The target is a bacterial ArsC family transcriptional regulator: MNIQIIGTKKCKDTQKVERFFKDRSIKYHFADLKERGISVGELNKISSGRDPEDLINKNSVTFKKKNFIYMDYNPLEEILEHPDLLVTPIIRSGNRVIIGFDQKAIKSLIEE

The starting binder is a nanobody (VHH): EVQLVESGGGLVQAGGSLRLSCVASGIIIGRANIAWYRQPPGNERDWVATILRRFIGYADSVKGRFTVSRDNAKNTLYLQMNSLEPEDTATYYCWDFNKRIWGQGTLVTVSS

Modelled complex:
Amino acid sequence: MNIQIIGTKKCKDTQKVERFFKDRSIKYHFADLKERGISVGELNKISSGRDPEDLINKNSVTFKKKNFIYMDYNPLEEILEHPDLLVTPIIRSGNRVIIGFDQKAIKSLIEE
Amino acid sequence: EVQLVESGGGLVQAGGSLRLSCVASGIIIGRANIAWYRQPPGNERDWVATILRRFIGYADSVKGRFTVSRDNAKNTLYLQMNSLEPEDTATYYCWDFNKRIWGQGTLVTVSS
């Protein structure tokens, strides 16, 4: 099982997911969004089957600073340019993508 | 009505080239977030390339061989495929992220 967590060290929900896996001795790779952002390929896989706007963290500094609530904008373009816009954590394993600390979905992922 | 229509598929020998077209109606290609996917026989759809307004990304398996481009006057997205290999055999689809719609697909067969 090859698990990736995309998040930031200061994100509380990211910390909860890391704790959940560590407490169960489950190996994972942590991808620090603050250090490297997200690639077009990664974003393409994460957005599959989802509305791109659902990937936007509306509480982020960039979302507020650019006043996106009042404007049309391109979510995928903006996430690539400003990674703090991406909701965190994102948990990936194979083709499965879980957004946030969804304990039910995360348990289902590791029980396969 | 929103439509994506792929064409340009066919039979080609290994080492050859093809150019696929994705003609859009009801979508302005120059503003769209569009991807090419492919579905090898008996397999799931795999990401090939994505073109956004300011970003282009390619799957590692096609980098350096495939090029995506737009013709805004014809409202058409192209996929230029060079140095084709038998592993590139698939039905190729274009996908619009915002409208969440697929084209009907065009079959590419690469013989050894």

The site is mostly helical, with target Val40, Gly41 and Asn44 on one stretch and Leu76, Glu77, Leu80 and Glu81 on another, plus loop residues such as Arg50 and Asn74. The nanobody's framework residues Tyr37 and Trp47 meet the first stretch, CDR2 spans both, and CDR1 and CDR3 reach target Leu76 and the loops. Numbering runs sequentially along each chain, without an antibody scheme.

All structures and binding changes here are computed from a model, not measured. Each variant is compared with the reference, meaning the best design so far.

## Phe97 to Leu

Mutating Phe97 to Leu in CDR3 is predicted to be advantageous. Phe rests against target Asn44 and Leu76, whereas Leu keeps only the Leu76 contact. Elsewhere, binder Arg54 gains packing against target Glu77, and binder Glu44 loses a hydrogen bond to target Asn95. A smaller hydrophobe may fit more comfortably, though the contacts alone don't explain the gain. Leu97 joins the reference.

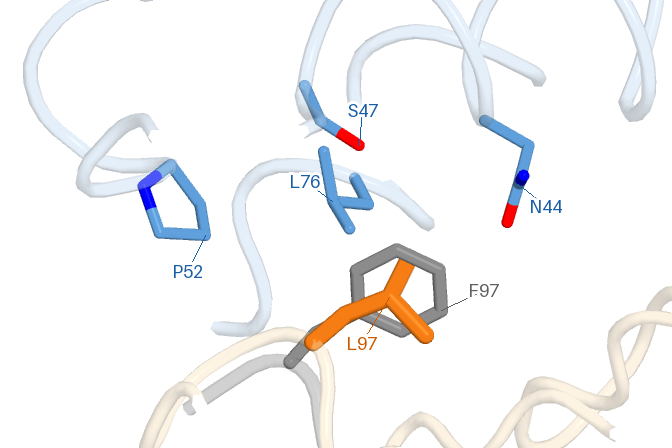
Phe97 to Leu, with the old side chain gray, the new one orange, and target Asn44, Ser47, Pro52 and Leu76 blue. Each close-up shows one of several predicted models, with close polar atoms joined by dashes; a bond that most other predictions lack is treated as absent in the text.

## Leu52 to Phe

With Leu52 to Phe in CDR2, the nanobody is predicted to bind far worse. Leu nestles against target Leu76, Glu77 and Leu80, while the Phe variant cannot be placed reliably on the target. The ring is probably too bulky for this patch, and Leu stays.

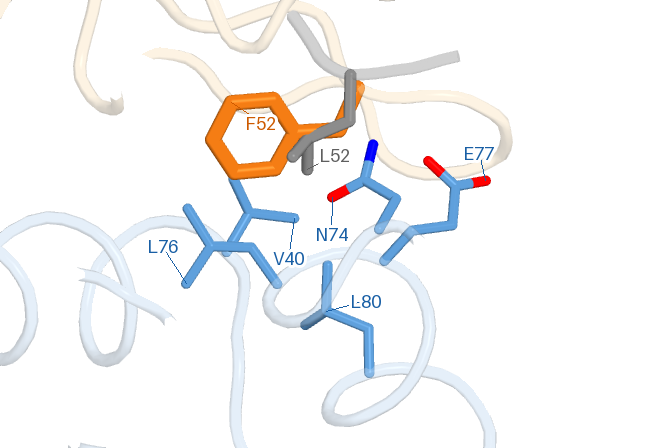
Leu52 to Phe, overlaid on the earlier pose, near target Leu76, Glu77 and Leu80.

## Arg54 to Ser

Arg54 to Ser in CDR2 is predicted to be tolerated, with little change. Arg forms salt bridges with target Glu77 and Glu81. Ser gives up both, but keeps the backbone hydrogen bond to Glu77 and adds one from its side chain, which may compensate. The reference retains Arg.

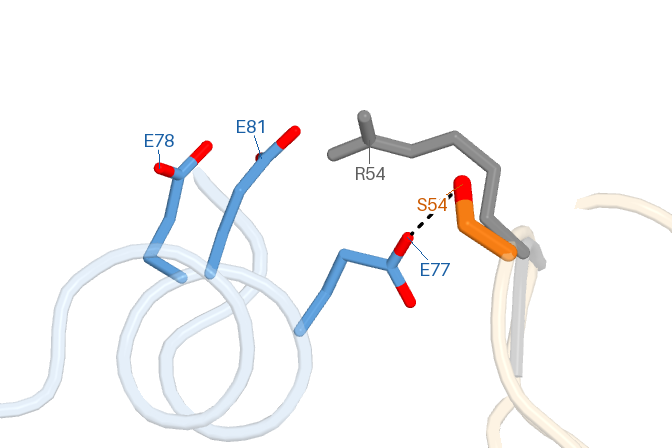
Arg54 to Ser beside target Glu77, Glu78 and Glu81.

## Asn33 to Leu

In CDR1, Asn33 to Leu is computed to be strongly unfavorable. Asn hydrogen-bonds to target Asn74 and touches target Leu76. With Leu, no dependable binding mode emerges, plausibly because a hydrocarbon side chain cannot supply that bond. The mutation is dropped.

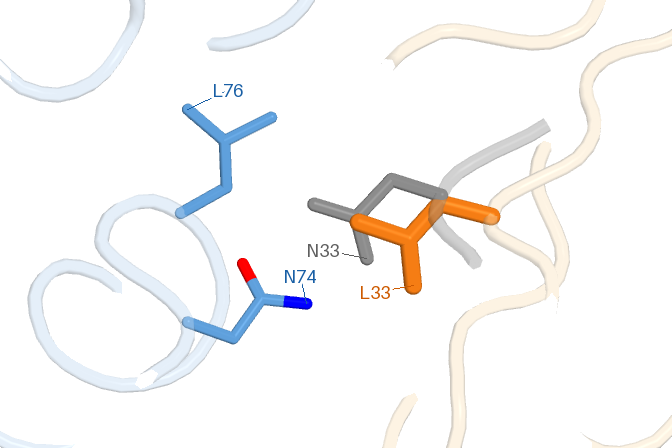
Asn33 to Leu with target Asn74 and Leu76.

## Asn33 to His

Changing Asn33 to His is predicted to diminish binding sharply. The modelled complex becomes too uncertain to show whether anything replaces Asn's bond to target Asn74. His can form hydrogen bonds, so polarity alone seems insufficient, and size or geometry probably matters too. The reference is unchanged.

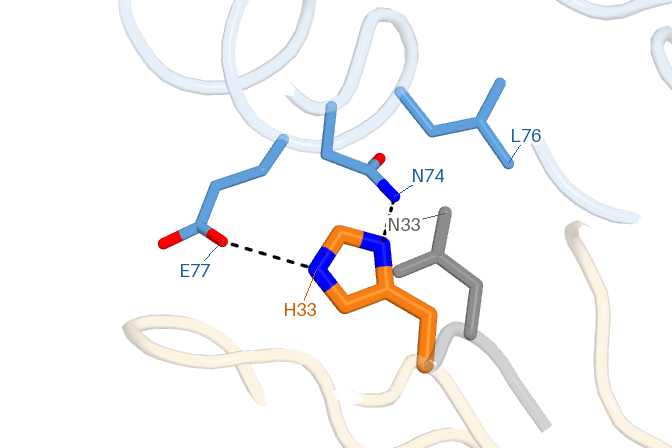
Asn33 to His near target Asn74, Leu76 and Glu77.

## Arg54 to Lys

Arg54 to Lys is computed to be roughly neutral. Lys preserves the backbone hydrogen bond and packing with target Glu77 and the salt bridge to target Glu81, losing only the bridge to Glu77. Together with the Ser result, this suggests that Arg's particular charge pairs are dispensable. Lys is not carried forward.

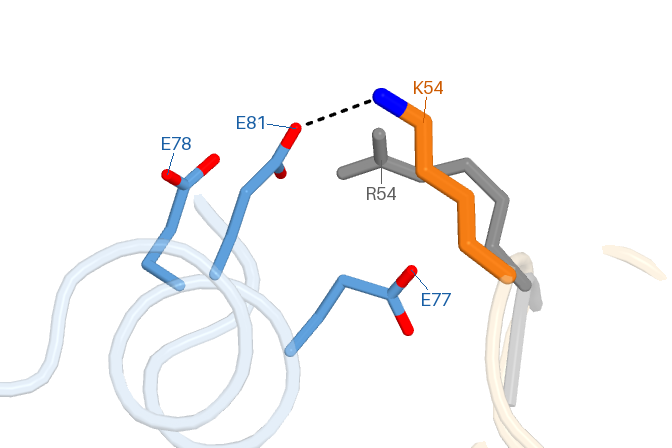
Arg54 to Lys alongside target Glu77, Glu78 and Glu81.

## Asn33 to Asp

The Asn33 to Asp variant is predicted to bind better. Asp holds the hydrogen bond to target Asn74, although the contact with target Leu76 drops out. It has nearly the shape of Asn, and its carboxylate may be a better acceptor for the target's amide. The reference now carries Asp33 and Leu97.

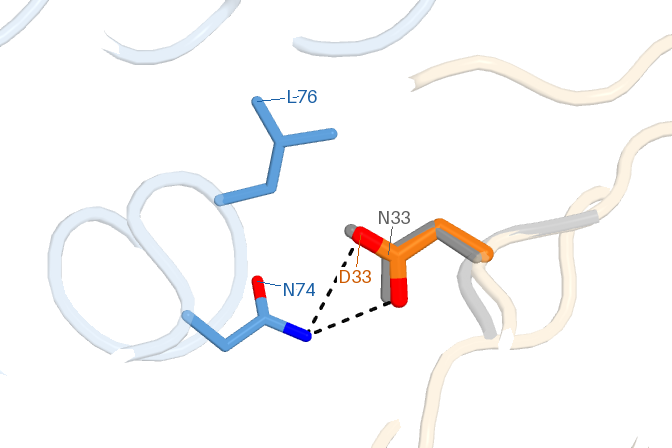
Asn33 to Asp next to target Asn74 and Leu76.

## Gly30 to Ser

Predicted binding is essentially unchanged by Gly30 to Ser in CDR1. Neither residue makes a persistent contact with the target, so the added hydroxyl presumably has little to offer. Gly remains.

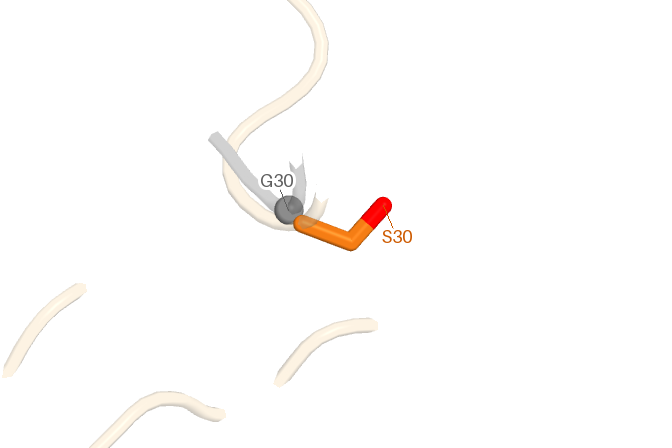
Gly30 to Ser, with no target residue near enough to be drawn.

## Thr50 to Val

Thr50 to Val in CDR2 is predicted to be highly damaging. Thr touches target Val40 and hydrogen-bonds to target Asn44, while Val merely leans on Asn44. Binder Tyr37 also loses its bond to Asn44, and binder Leu97 leaves target Leu76, although binder Phe55 picks up Val40. Val is about the size of Thr, which points to the missing hydroxyl as the cause. Thr is kept.

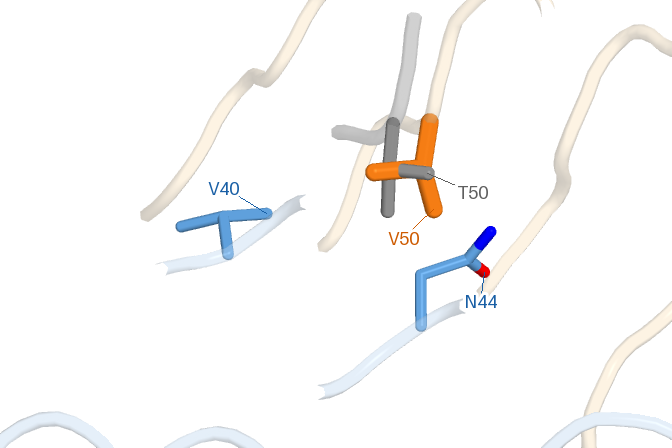
Thr50 to Val with target Val40 and Asn44.

## Asp33 to Gln

Mutating Asp33 to Gln is computed to be very unfavorable. Asp bonds to target Asn74, but the Gln variant has no trustworthy pose to inspect. Taken with Leu and His, this suggests that the position needs a side chain both short and polar. Asp stays.

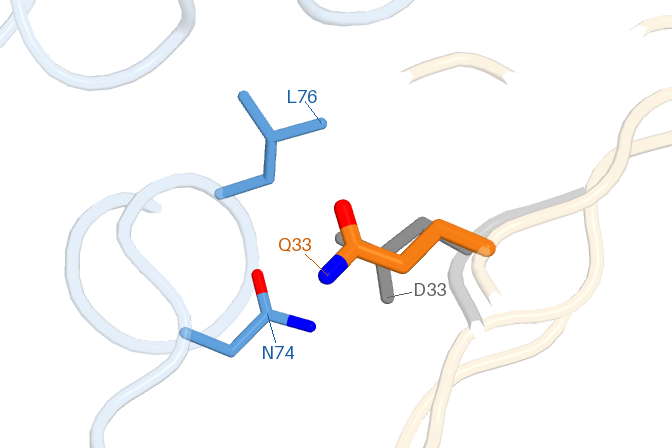
Asp33 to Gln beside target Asn74 and Leu76.

## Leu97 to Ile

Leu97 to Ile is predicted to diminish binding. Both isomers touch target Leu76, but with Ile present, binder Leu52 loses its own contact there. New contacts from binder Trp47 to target Val40 and from binder Arg100 to the backbone of target Arg50 apparently don't compensate. Branching nearer the backbone may disturb the shared packing around Leu76, and the reference keeps Leu97.

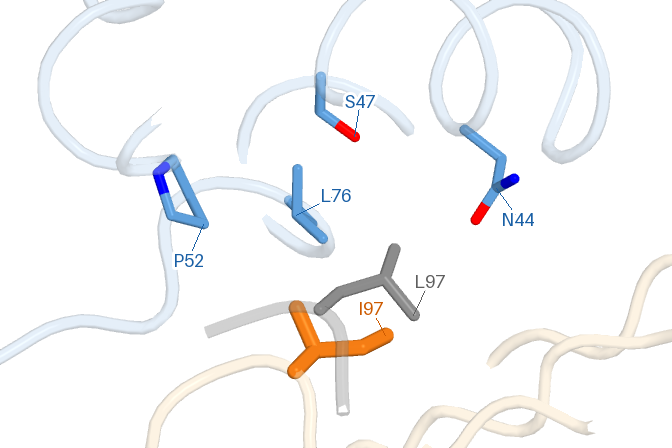
Leu97 to Ile among target Asn44, Ser47, Pro52 and Leu76.

## Phe55 to Lys

The CDR2 variant Phe55 to Lys is predicted to bind much worse. Phe lies against target Glu77 and Leu80, and with Lys the nanobody finds no convincing placement. Despite the nearby glutamates, a flexible positive side chain seems a poor substitute for the ring's nonpolar surface. It is not adopted.

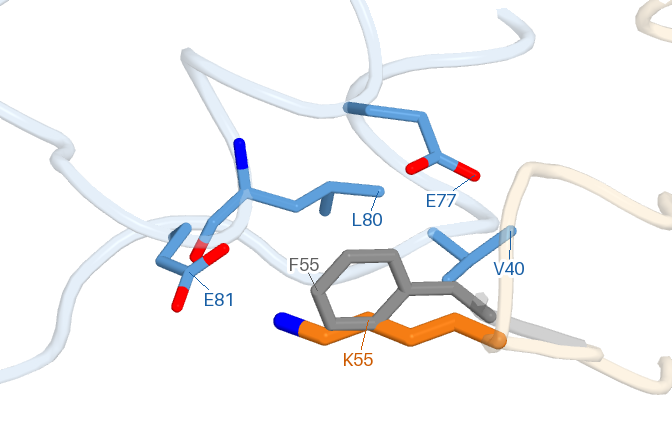
Phe55 to Lys, superimposed on the earlier pose, with target Val40, Glu77, Leu80 and Glu81.

## Thr50 to Ile

Thr50 to Ile is computed to be severely unfavorable. Ile touches target Asn44 but loses Thr's hydrogen bond to it and the contact with target Val40. Binder Trp47 also stops packing against Asn44, and binder Leu52 and Leu97 both come off target Leu76. As with Val, the hydroxyl appears to help seat the wider interface, so Thr remains.

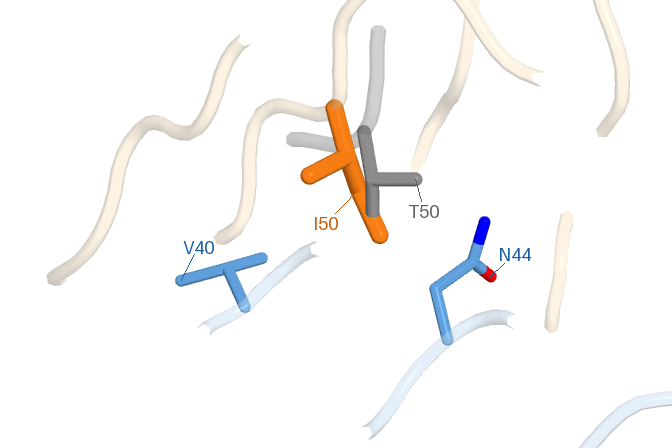
Thr50 to Ile near target Val40 and Asn44.

## Arg100 to Asn

In CDR3, Arg100 to Asn is predicted to be very damaging. Binder Arg100 lies against target Arg50, as arginines can despite their like charges. Asn may be too short to reach, but its complex is too uncertain to confirm that. Arg is retained.

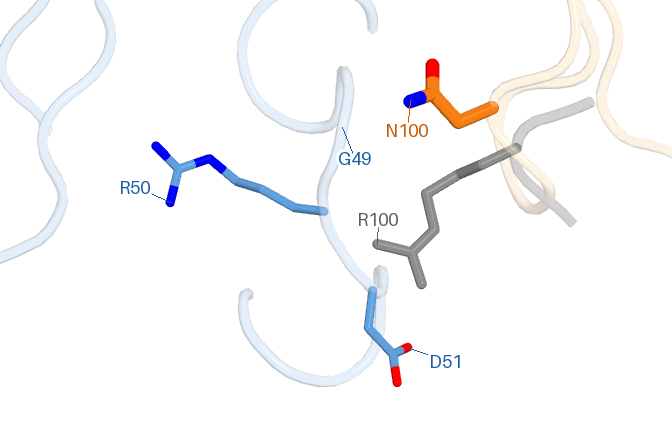
Arg100 to Asn beside target Gly49, Arg50 and Asp51.

## Phe55 to Trp

With Phe55 to Trp, the design is predicted to bind worse. Trp keeps Phe's contacts with target Glu77 and Leu80 and extends to target Val40 and Glu81, so lost contacts don't explain the result. The larger ring may simply fit less well. Phe stays in the reference.

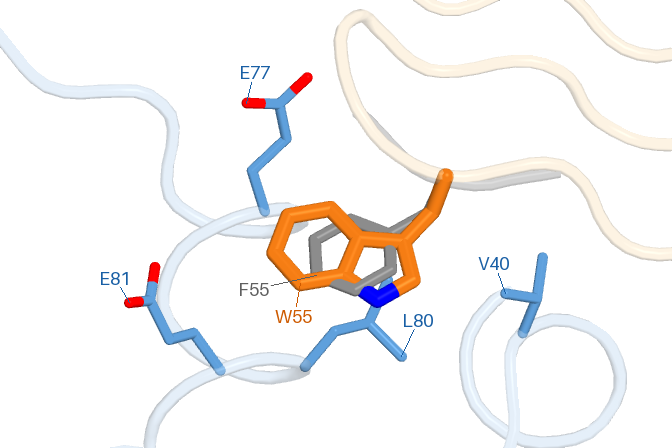
Phe55 to Trp among target Val40, Glu77, Leu80 and Glu81.

## Leu52 to Ile

Leu52 to Ile is predicted to boost binding greatly. In the current reference, Leu touches target Leu76 and Glu77, and Ile reaches target Leu80 as well. Neighboring contacts with Glu77 shift: binder Arg53 and Arg54 lose their backbone hydrogen bonds to it, and Arg53 takes over from Arg54 in packing against it. Ile may match the hydrophobic patch more closely without the bulk of Phe. The mutation is carried forward.

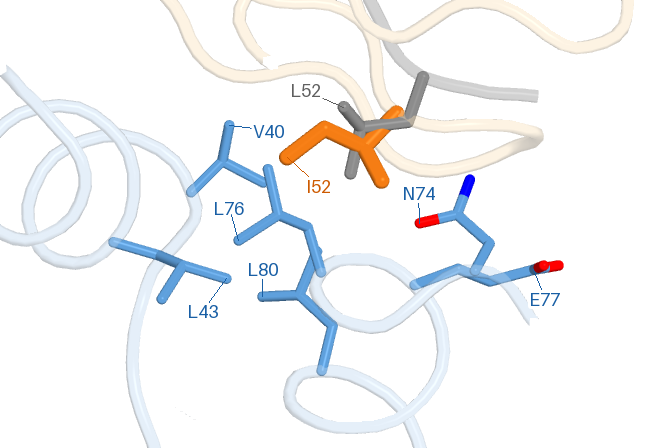
Leu52 to Ile with target residues including Leu76, Glu77 and Leu80.

## What this target wants

The best design combines Asn33 to Asp, Leu52 to Ile and Phe97 to Leu. It has a confidently modelled interface and is predicted to bind far better than the starting nanobody.

Its sequence is: EVQLVESGGGLVQAGGSLRLSCVASGIIIGRADIAWYRQPPGNERDWVATIIRRFIGYADSVKGRFTVSRDNAKNTLYLQMNSLEPEDTATYYCWDLNKRIWGQGTLVTVSS

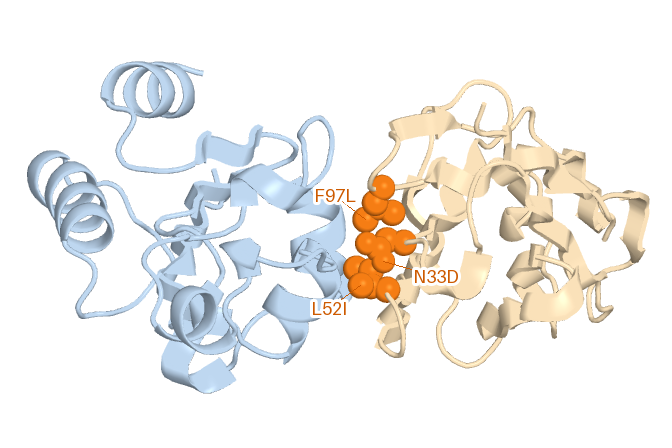
The final complex, with the target pale blue, the binder pale orange and the mutated side chains as orange spheres.

The predictions favor closely fitted hydrophobic side chains around target Leu76 and Leu80: Ile at binder position 52, Phe at 55 and Leu at 97. Shape matters, since the same Leu to Ile swap is computed to help at 52 and hurt at 97.

They also favor short polar partners for the target's asparagines. Binder Asp33 bonds to Asn74, while the hydroxyls of binder Thr50 and Tyr37 bond to Asn44. Binder Arg100 is worth keeping against target Arg50, although Asn is the only alternative tested. There is more freedom at binder position 54, which accepts Ser or Lys, and at 30, which accepts Ser.

The changes to avoid, according to the predictions, are larger or nonpolar residues at 33, loss of the hydroxyl at 50, Phe at 52, and Lys or Trp at 55.